# Mutating a minibinder against a cupin domain-containing protein

The target is a cupin domain-containing protein from Acetobacteraceae.

Target sequence: MDDVMIRSAASRSTKAAPASSFTGTVLQDSMATPQAPSRTSATLVTFTPGARTNWHTHKTRQVLVATQGTGMVQVKDKPPQVLRAGDVAVVPPGLVHWHGALAGHLFAHISFVETDGPDNTTWMQPVDEADYQAVAVLPKG

Starting binder sequence: NIAEDMKERFRRRLAKKKTAEEMLKAFPEAILEVGKMKELDSDEKHRLIVRLYRIYKRAIRRLRRRNGEDDDDDDDDDD

Computed backbone of the complex, before any changes:
């Protein structure tokens, strides 16, 4: 029978993001998984203060819909950009970037990627603490 | 209920901490606990996390006031 599928939140598990790909405590809740021919993946990602992804790339674009608090996205060799709840960041494929909570802030976003497996993402090195602290603050007024 | 119990336990943990660094470490630990709560759905977990974050920020502000430190995010509301 074909109908709308409601993915009950009670049926979803919350997982801690792997330390191999994230710094700090990050929770991930799967919202939508790829189901051929669709490649859509949607994950709610919650960053505690100071938490962030490693540097990484995707083969497809990544869309980040900020849902709570204040975070940051930075493409390698470019100025960082702040994300607040309601903002949307679109990261083109192939760009090396990171994203996470602004220093001292809780941050959550939904991450949308198009993928059929783990090969979509290339995880690189962590954003070390000194580099994070140098950019993960609000610009001075 | 489980969310109220978690909030109360977290308040008690923070009351025992003497430094902002200790409190900063306690918050991610509490968030991992919430993530494991099978009794809560994703929205309920998210709402509880926000409440714990507010408790954490209030605790940090109180600690900094007691230590004579400035906190630009201070709010005079203590209701």
């Amino acid at each position: 029978m074909d109908d709308v599928m409601i993915r009950s939140a009670a049926s979803r598990s919350t997982k801690a993001a792997p330390a191999s790909s994230f710094t700090g405590t990050v929770l991930q809740d799967s919202m939508a998984t790829p189901q051929a021919p669709s490649r859509t993946s949607a994950t709610l990602v919650t960053f505690t203060p100071g938490a962030r992804t490693n540097w990484h790339t995707h083969k497809t674009r990544q869309v980040l819909v900020a849902t709570q608090g204040t975070g940051m996205v930075q493409v390698k060799d470019k100025p960082p950009q702040v994300l607040r709840a309601g903002d949307v960041a679109v990261v083109p494929p192939g760009l090396v970037h990171w994203h996470g909570a602004l220093a001292g802030h809780l941050f959550a976003h939904i991450s949308f990627v198009e993928t059929d497996g783990p090969d979509n993402t290339t995880w690189m090195q962590p954003v070390d603490e000194a580099d994070y602290q140098a950019v993960a603050v609000l610009p001075k007024g | 209920n489980i969310a109220e119990d978690m909030k109360e336990r977290f308040r008690r943990r923070l009351a025992k901490k003497k430094t902002a660094e200790e409190m900063l470490k306690a918050f991610p630990e509490a968030i991992l606990e919430v993530g494991k709560m099978k009794e809560l759905d994703s929205d309920e977990k998210h709402r509880l996390i926000v409440r714990l974050y507010r408790i954490y920020k209030r605790a940090i502000r109180r600690l900094r006031r007691r230590n004579g430190e400035d906190d630009d995010d201070d709010d005079d509301d203590d209701d």

Nothing here is measured in a lab: the structures and the effect of each mutation are computer predictions.

## D74S

What happens when the binder's loop residue D74 becomes serine?

Result: The mutant ranks about the same, so the starting sequence remains the working design. Position 74 lies in the acidic tail, where neither aspartate nor serine keeps up any contact with the target.

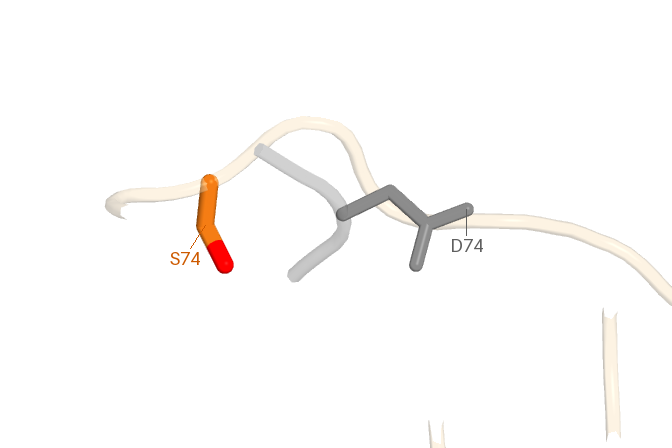
D74S, with the old binder laid onto the new pose and no target residue near enough to draw; close-ups show old side chains in gray, new ones in orange and target residues in blue. In every panel, a dashed line is a polar contact in that particular model; the text goes by what most predictions agree on, which may be fewer bonds.

## L32F/D41A

How does the binder fare with L32F in helix 2 and D41A in the following loop?

Result: Predicted affinity falls sharply. In the working design, L32 rests against target T25, and D41 against target A9 and A10. The mutant cannot be placed reliably on the target, so the cost could come from the bulkier ring, the trimmed loop residue or both.

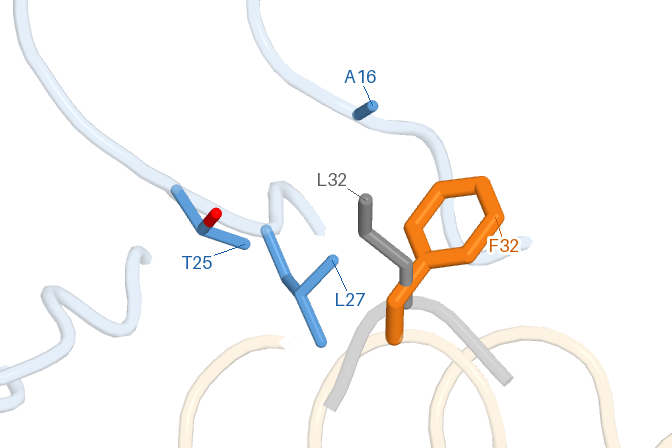
L32F beside target A16, T25 and L27.

## L32M/S42R

What about methionine at binder position 32, together with arginine at 42?

Result: This pair is predicted to impair binding severely, and its position on the target is uncertain. Binder S42, at the start of helix 3, normally hydrogen-bonds to target D29. Arginine could in principle pair with that aspartate but may be too long for the space. Its effect cannot be separated from that of changing L32 beside target T25.

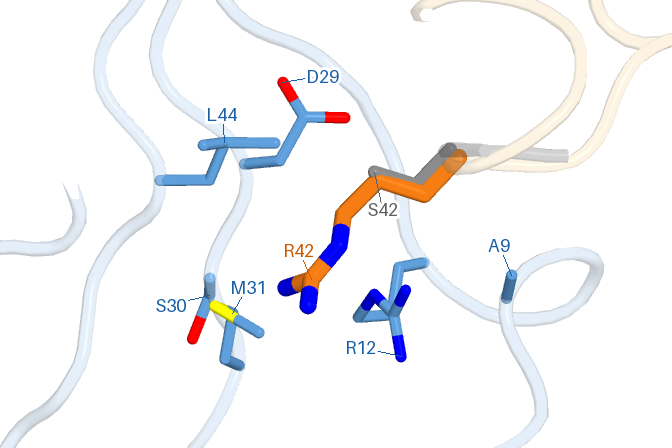
S42R laid onto the earlier pose, among target residues including A9, R12, D29 and L44.

## E22Q

Does removing the charge from binder E22 matter?

Result: Computed binding is essentially unchanged, and the mutation is not kept. Neither side chain at this helix 2 position engages the target steadily. Elsewhere, a backbone hydrogen bond appears between binder S42 and target A9, without evident benefit.

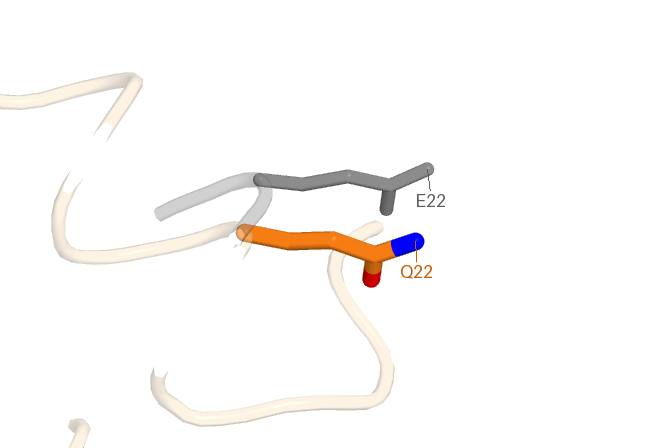
E22Q, with no target residue close enough to show.

## L32F/D41L

What if the binder's L32F is paired with leucine at position 41?

Result: The mutant ranks far lower and finds no dependable binding arrangement. Leucine is close in size to the aspartate that lies against target A9 and A10, but lacks its polarity. L32F is a shared suspect in this mutant and L32F/D41A, yet both also remove D41.

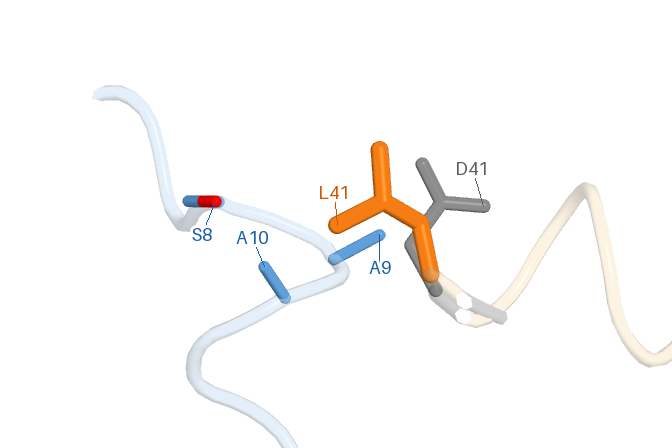
D41L laid onto the earlier pose, next to target S8, A9 and A10.

## I31A/I49Q

What comes of changing the binder's I31 to alanine and I49 to glutamine?

Result: The modelled interface deteriorates badly, leaving no trustworthy placement. In the working design, I31 on helix 2 sits against target L27 and T48, while I49 on helix 3 meets target L106. Shrinking one and making the other polar probably weakens a hydrophobic face shared by the two helices.

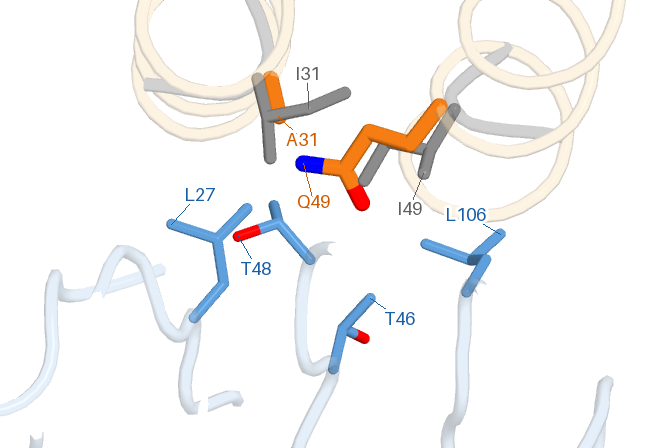
I31A/I49Q laid onto the earlier pose, with target L27, T46, T48 and L106.

## L24M/F27V

How do L24M and F27V, both in the binder's helix 2, affect the design?

Result: Computed binding goes down. Binder F27 spans target T48, P49 and L106, whereas valine reaches only P49. Binder L24 merely grazes P49, and methionine makes no lasting contact. Losing the broad aromatic ring is the likelier cause, though neither mutation is tested alone.

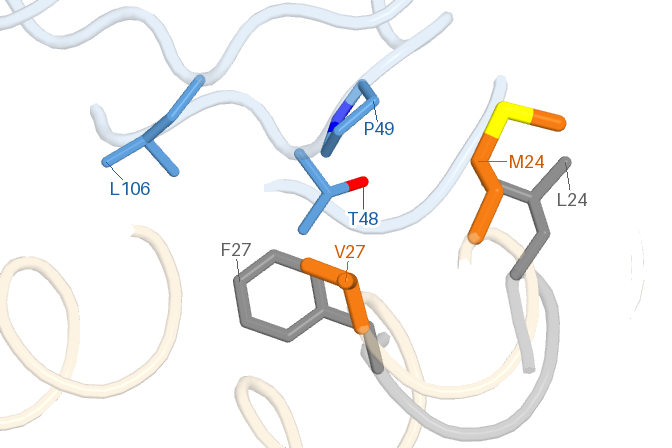
L24M/F27V near target T48, P49 and L106.

## F27Q/G35S

What follows from glutamine at binder position 27 and serine at 35?

Result: Predicted affinity falls steeply. Glutamine keeps none of the ring's contacts with target T48, P49 and L106, and serine loses the glycine's faint touch on target T14 and L27. The binder also shifts, parting its P28 from target T48 and its K45 from target T14. A polar group at 27, added bulk at 35 or both may drive the movement.

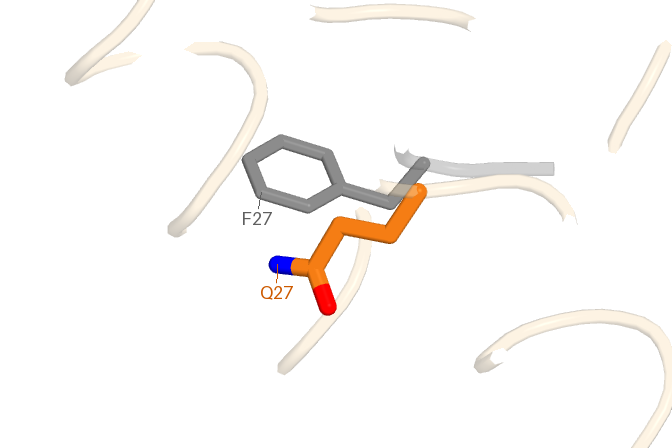
F27Q, with the old binder laid onto the new pose and no target residue within drawing range.

## H46T

What does threonine do in place of H46, on the binder's helix 3?

Result: It is predicted to impair binding greatly. Histidine leans on target Q68, while the mutant has no reliable docking position from which to read contacts. Threonine is short, branches near the backbone and is not especially suited to helices, so it may fit or fill this site poorly.

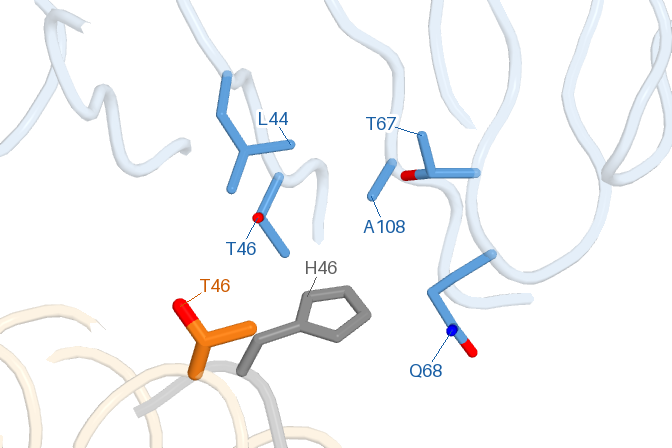
Binder H46T with target L44, T46, T67, Q68 and A108.

## K45T/Y53W

How does the binder respond to K45T and Y53W in helix 3?

Result: Computed binding goes down a long way, and the bound arrangement becomes unclear. Binder K45 normally touches and hydrogen-bonds to target T14. Binder Y53 lies against target H105 and L106 and hydrogen-bonds to the backbone of G104. Threonine lacks lysine's reach and tryptophan lacks tyrosine's hydroxyl, so either could be responsible.

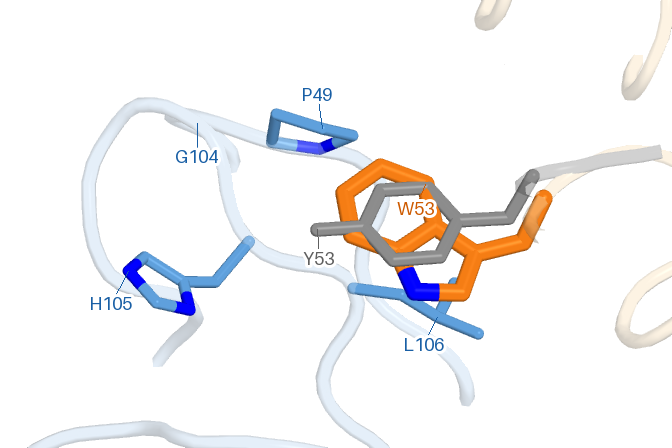
Y53W alongside target P49, G104, H105 and L106.

## F27L/L32Y

What if the binder's helix 2 carries leucine at 27 and tyrosine at 32?

Result: The modelled interface deteriorates drastically, with no convincing fit to the target. Leucine may cover target T48, P49 and L106 less fully than phenylalanine, and tyrosine may crowd target T25. Every mutant at position 32 so far has fared poorly, but always with a second mutation present.

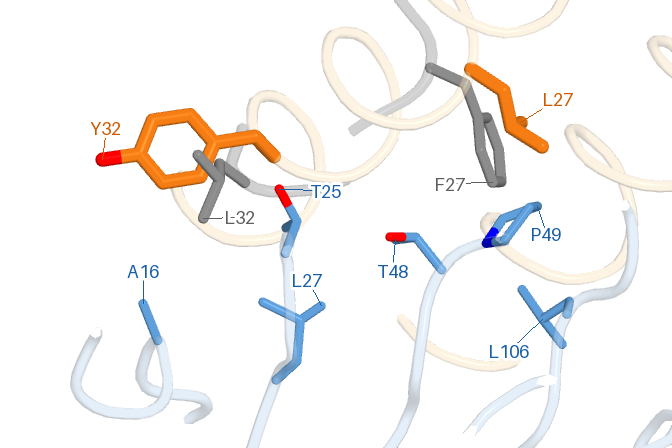
F27L/L32Y with target A16, T25, L27, T48, P49 and L106.

## H46F

How does phenylalanine compare with histidine at binder position 46?

Result: It ranks much lower. The ring keeps the contact with target Q68 and adds target T46, L106, F107 and A108, but the binder moves. Its I31 and L32 gain contacts with target T25 and A16 respectively, and its D43 hydrogen-bonds to Q68. Meanwhile, binder F27 leaves target P49 and L106, and binder P28 leaves target T48. The new contacts apparently do not make up for unseating this part of helix 2.

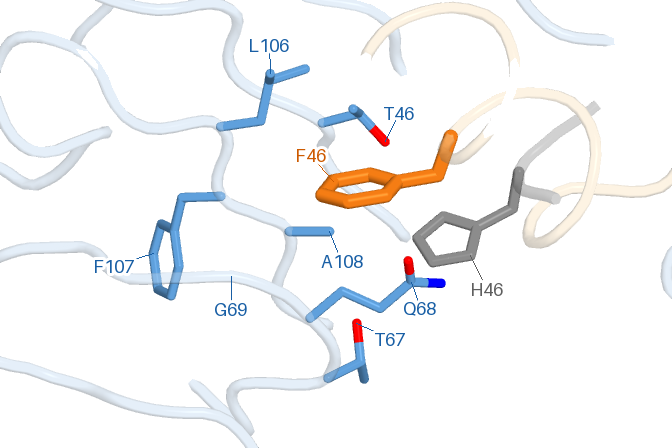
H46F amid target residues including T46, Q68, L106, F107 and A108.

## P28V

What is the effect of replacing the binder's P28 with valine?

Result: Predicted affinity falls heavily, and the binder has no well-defined placement. Although proline often disrupts helices, this one in helix 2 nestles against target T25 and T48. Its compact ring, or the local backbone shape it imposes, may provide a fit that valine cannot reproduce.

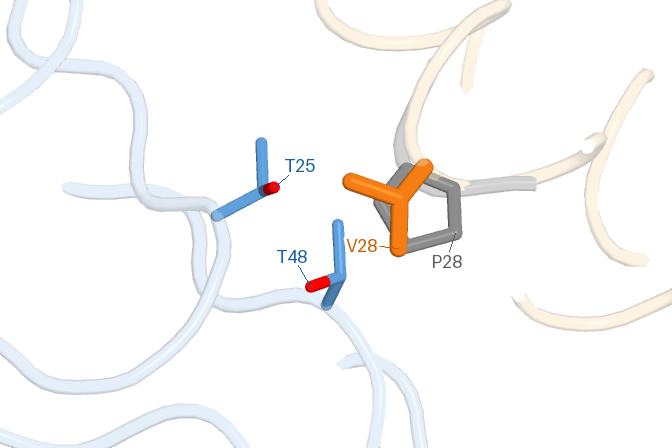
P28V laid onto the earlier pose, beside target T25 and T48.

## H46Q

How does glutamine compare with histidine at binder position 46?

Result: The modelled interface improves, and the H46Q mutant becomes the working design. Where histidine leans on target Q68, glutamine lies against target L44 and hydrogen-bonds to target T46. Its slim, flexible side chain seems to offer reach that threonine lacks, without phenylalanine's bulk.

Binder S42 also settles against target A9 and forms a backbone hydrogen bond with it. That bond brings no evident gain in E22Q, so the glutamine's own contacts are the more plausible explanation.

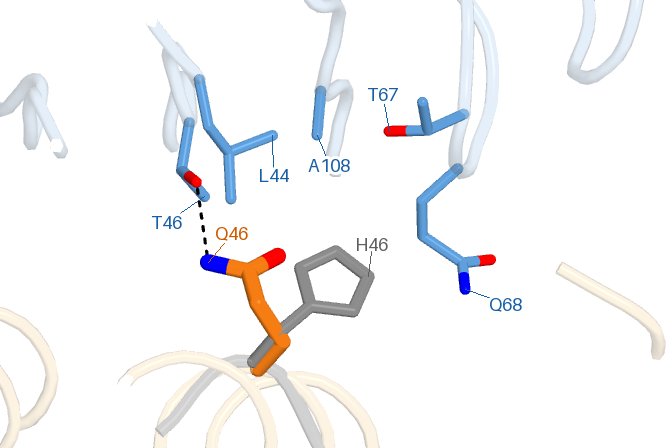
Binder H46Q with target L44, T46, T67, Q68 and A108.

## S42Y/I49A

With H46Q in place, what do S42Y and I49A do to the binder?

Result: Together they are predicted to impair binding severely, and the complex cannot be modelled with confidence. In the working design, S42 fits against target A9 and R12 and hydrogen-bonds to R12, D29 and the A9 backbone. Binder I49 touches target T46 and L106. Tyrosine may overfill the first site, while alanine may leave a gap at the second.

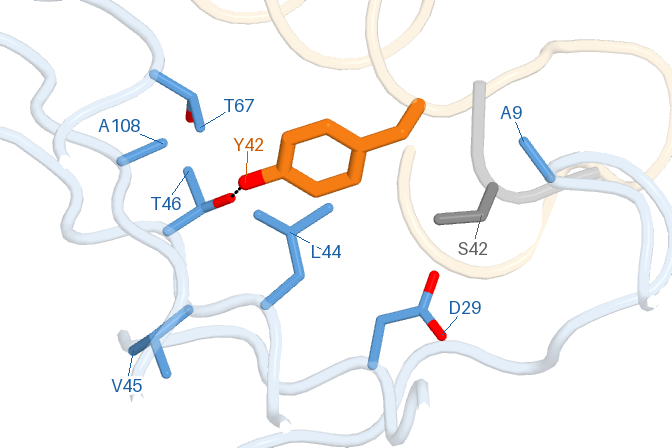
S42Y among target residues including A9, D29, L44 and T46.

## D77S

Does serine in place of the binder's D77 make a difference?

Result: Predicted affinity stays about level, and the working design keeps D77. Like position 74, this tail position has no persistent partner on the target with either side chain.

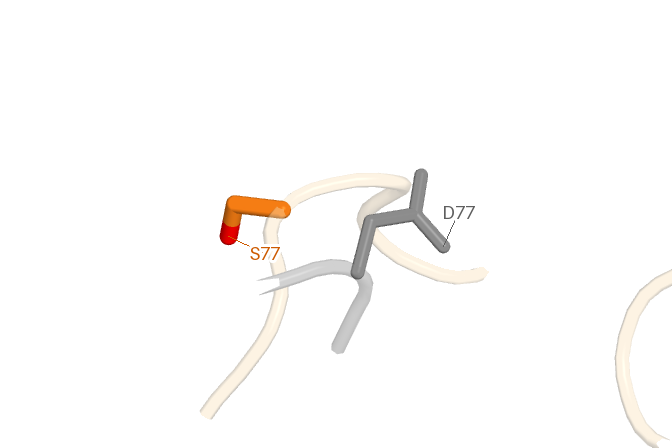
D77S, with no target residue near enough to appear.

## D73E

What happens when binder D73 is lengthened to glutamate?

Result: The ranking hardly moves, and the mutation is left behind. It preserves the negative charge, and the extra reach gives this loop residue no stable contact with the target.

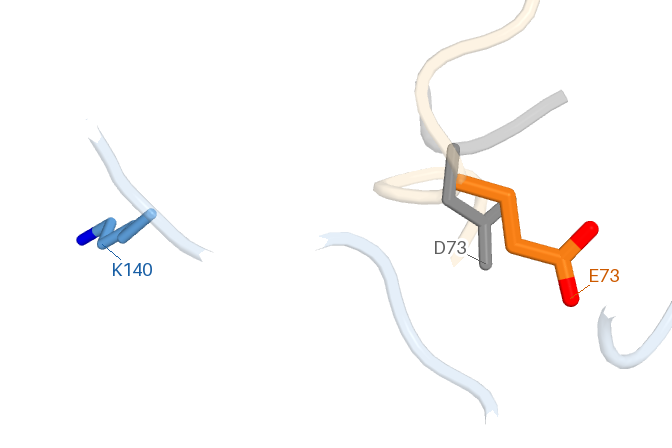
D73E with target K140.

## S42W

What does tryptophan do at binder position 42?

Result: Computed binding goes down sharply, and no credible placement emerges. Here the loss can be assigned to position 42 alone. A large indole probably cannot fit where serine sits among target A9, R12 and D29, nor reproduce its hydroxyl's hydrogen bonding. The mutants carrying arginine or tyrosine here are consistent with that reading.

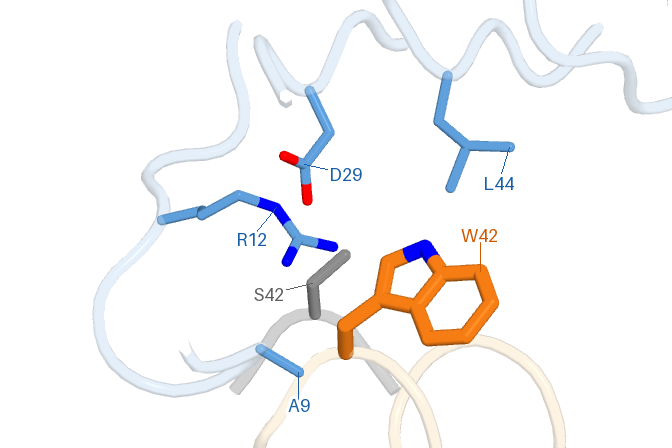
S42W with target A9, R12, D29 and L44.

## D43V/D70P

How does the binder fare with D43V in helix 3 and D70P in the tail?

Result: Predicted affinity rises, and both mutations join the working design. Binder D43 only brushes target A9 and R12, whereas valine rests against A9, a suitable match of small nonpolar groups. Position 70 has no sustained target contact before or after. The contacts point to D43V, but a contribution from the proline cannot be excluded.

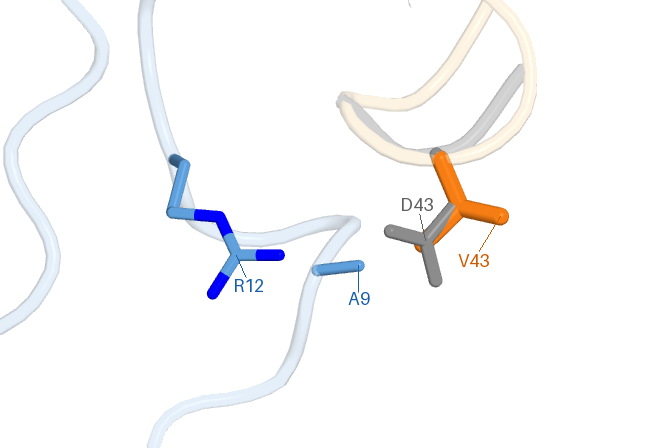
D43V beside target A9 and R12.

## D43V/H46Q/D70P

The best design overall carries D43V/H46Q/D70P. It ranks far higher than the starting binder, and its interface is predicted with confidence.

Final binder sequence: NIAEDMKERFRRRLAKKKTAEEMLKAFPEAILEVGKMKELDSVEKQRLIVRLYRIYKRAIRRLRRRNGEPDDDDDDDDD

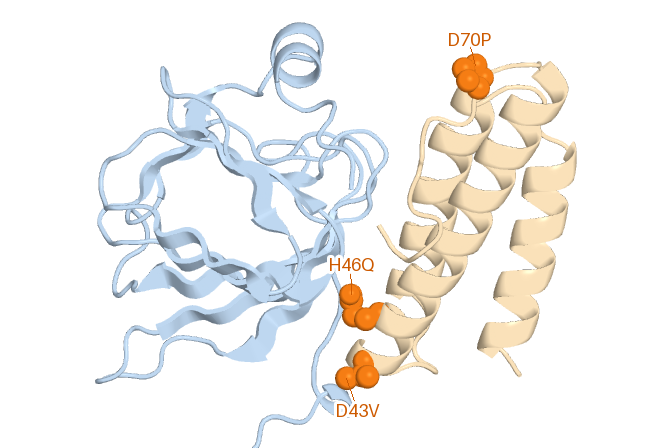
The whole final complex, with the target in pale blue, the binder in pale orange and the side chains of D43V/H46Q/D70P as orange spheres.

## What does this target want from a binder?

The predictions favor a nonpolar face on the binder's helix 2. Aromatic F27 covers target T48, P49 and L106, and P28 fits against target T25 and T48. Aliphatic I31 meets target L27 and T48, while L32 meets target T25. Of these binder positions, only P28 is tested alone.

On helix 3, they favor small, polar S42 for hydrogen bonds to target R12 and D29, and glutamine at 46 to reach target L44 and T46. Valine at 43 appears to suit target A9, beside binder D41, although it is only tested with D70P. The best design also retains the long K45 for target T14, hydrophobic I49 for target T46 and L106, and V50 against target Q68. Its Y53 lays a ring against target P49, H105 and L106, and joins binder K57 in hydrogen-bonding to the backbone of target G104.

The predictions argue against bulk at binder position 42, threonine or phenylalanine at 46, and valine at 28. With less certainty, the paired mutants warn against smaller or polar residues at 27, 31 and 49, aromatic rings at 32, and replacing D41, K45 or Y53. Single mutations at 22, 73, 74 and 77 make little difference. Extra contacts are no guarantee of better computed binding, particularly when they come with a shift that draws binder F27 and P28 away from their partners.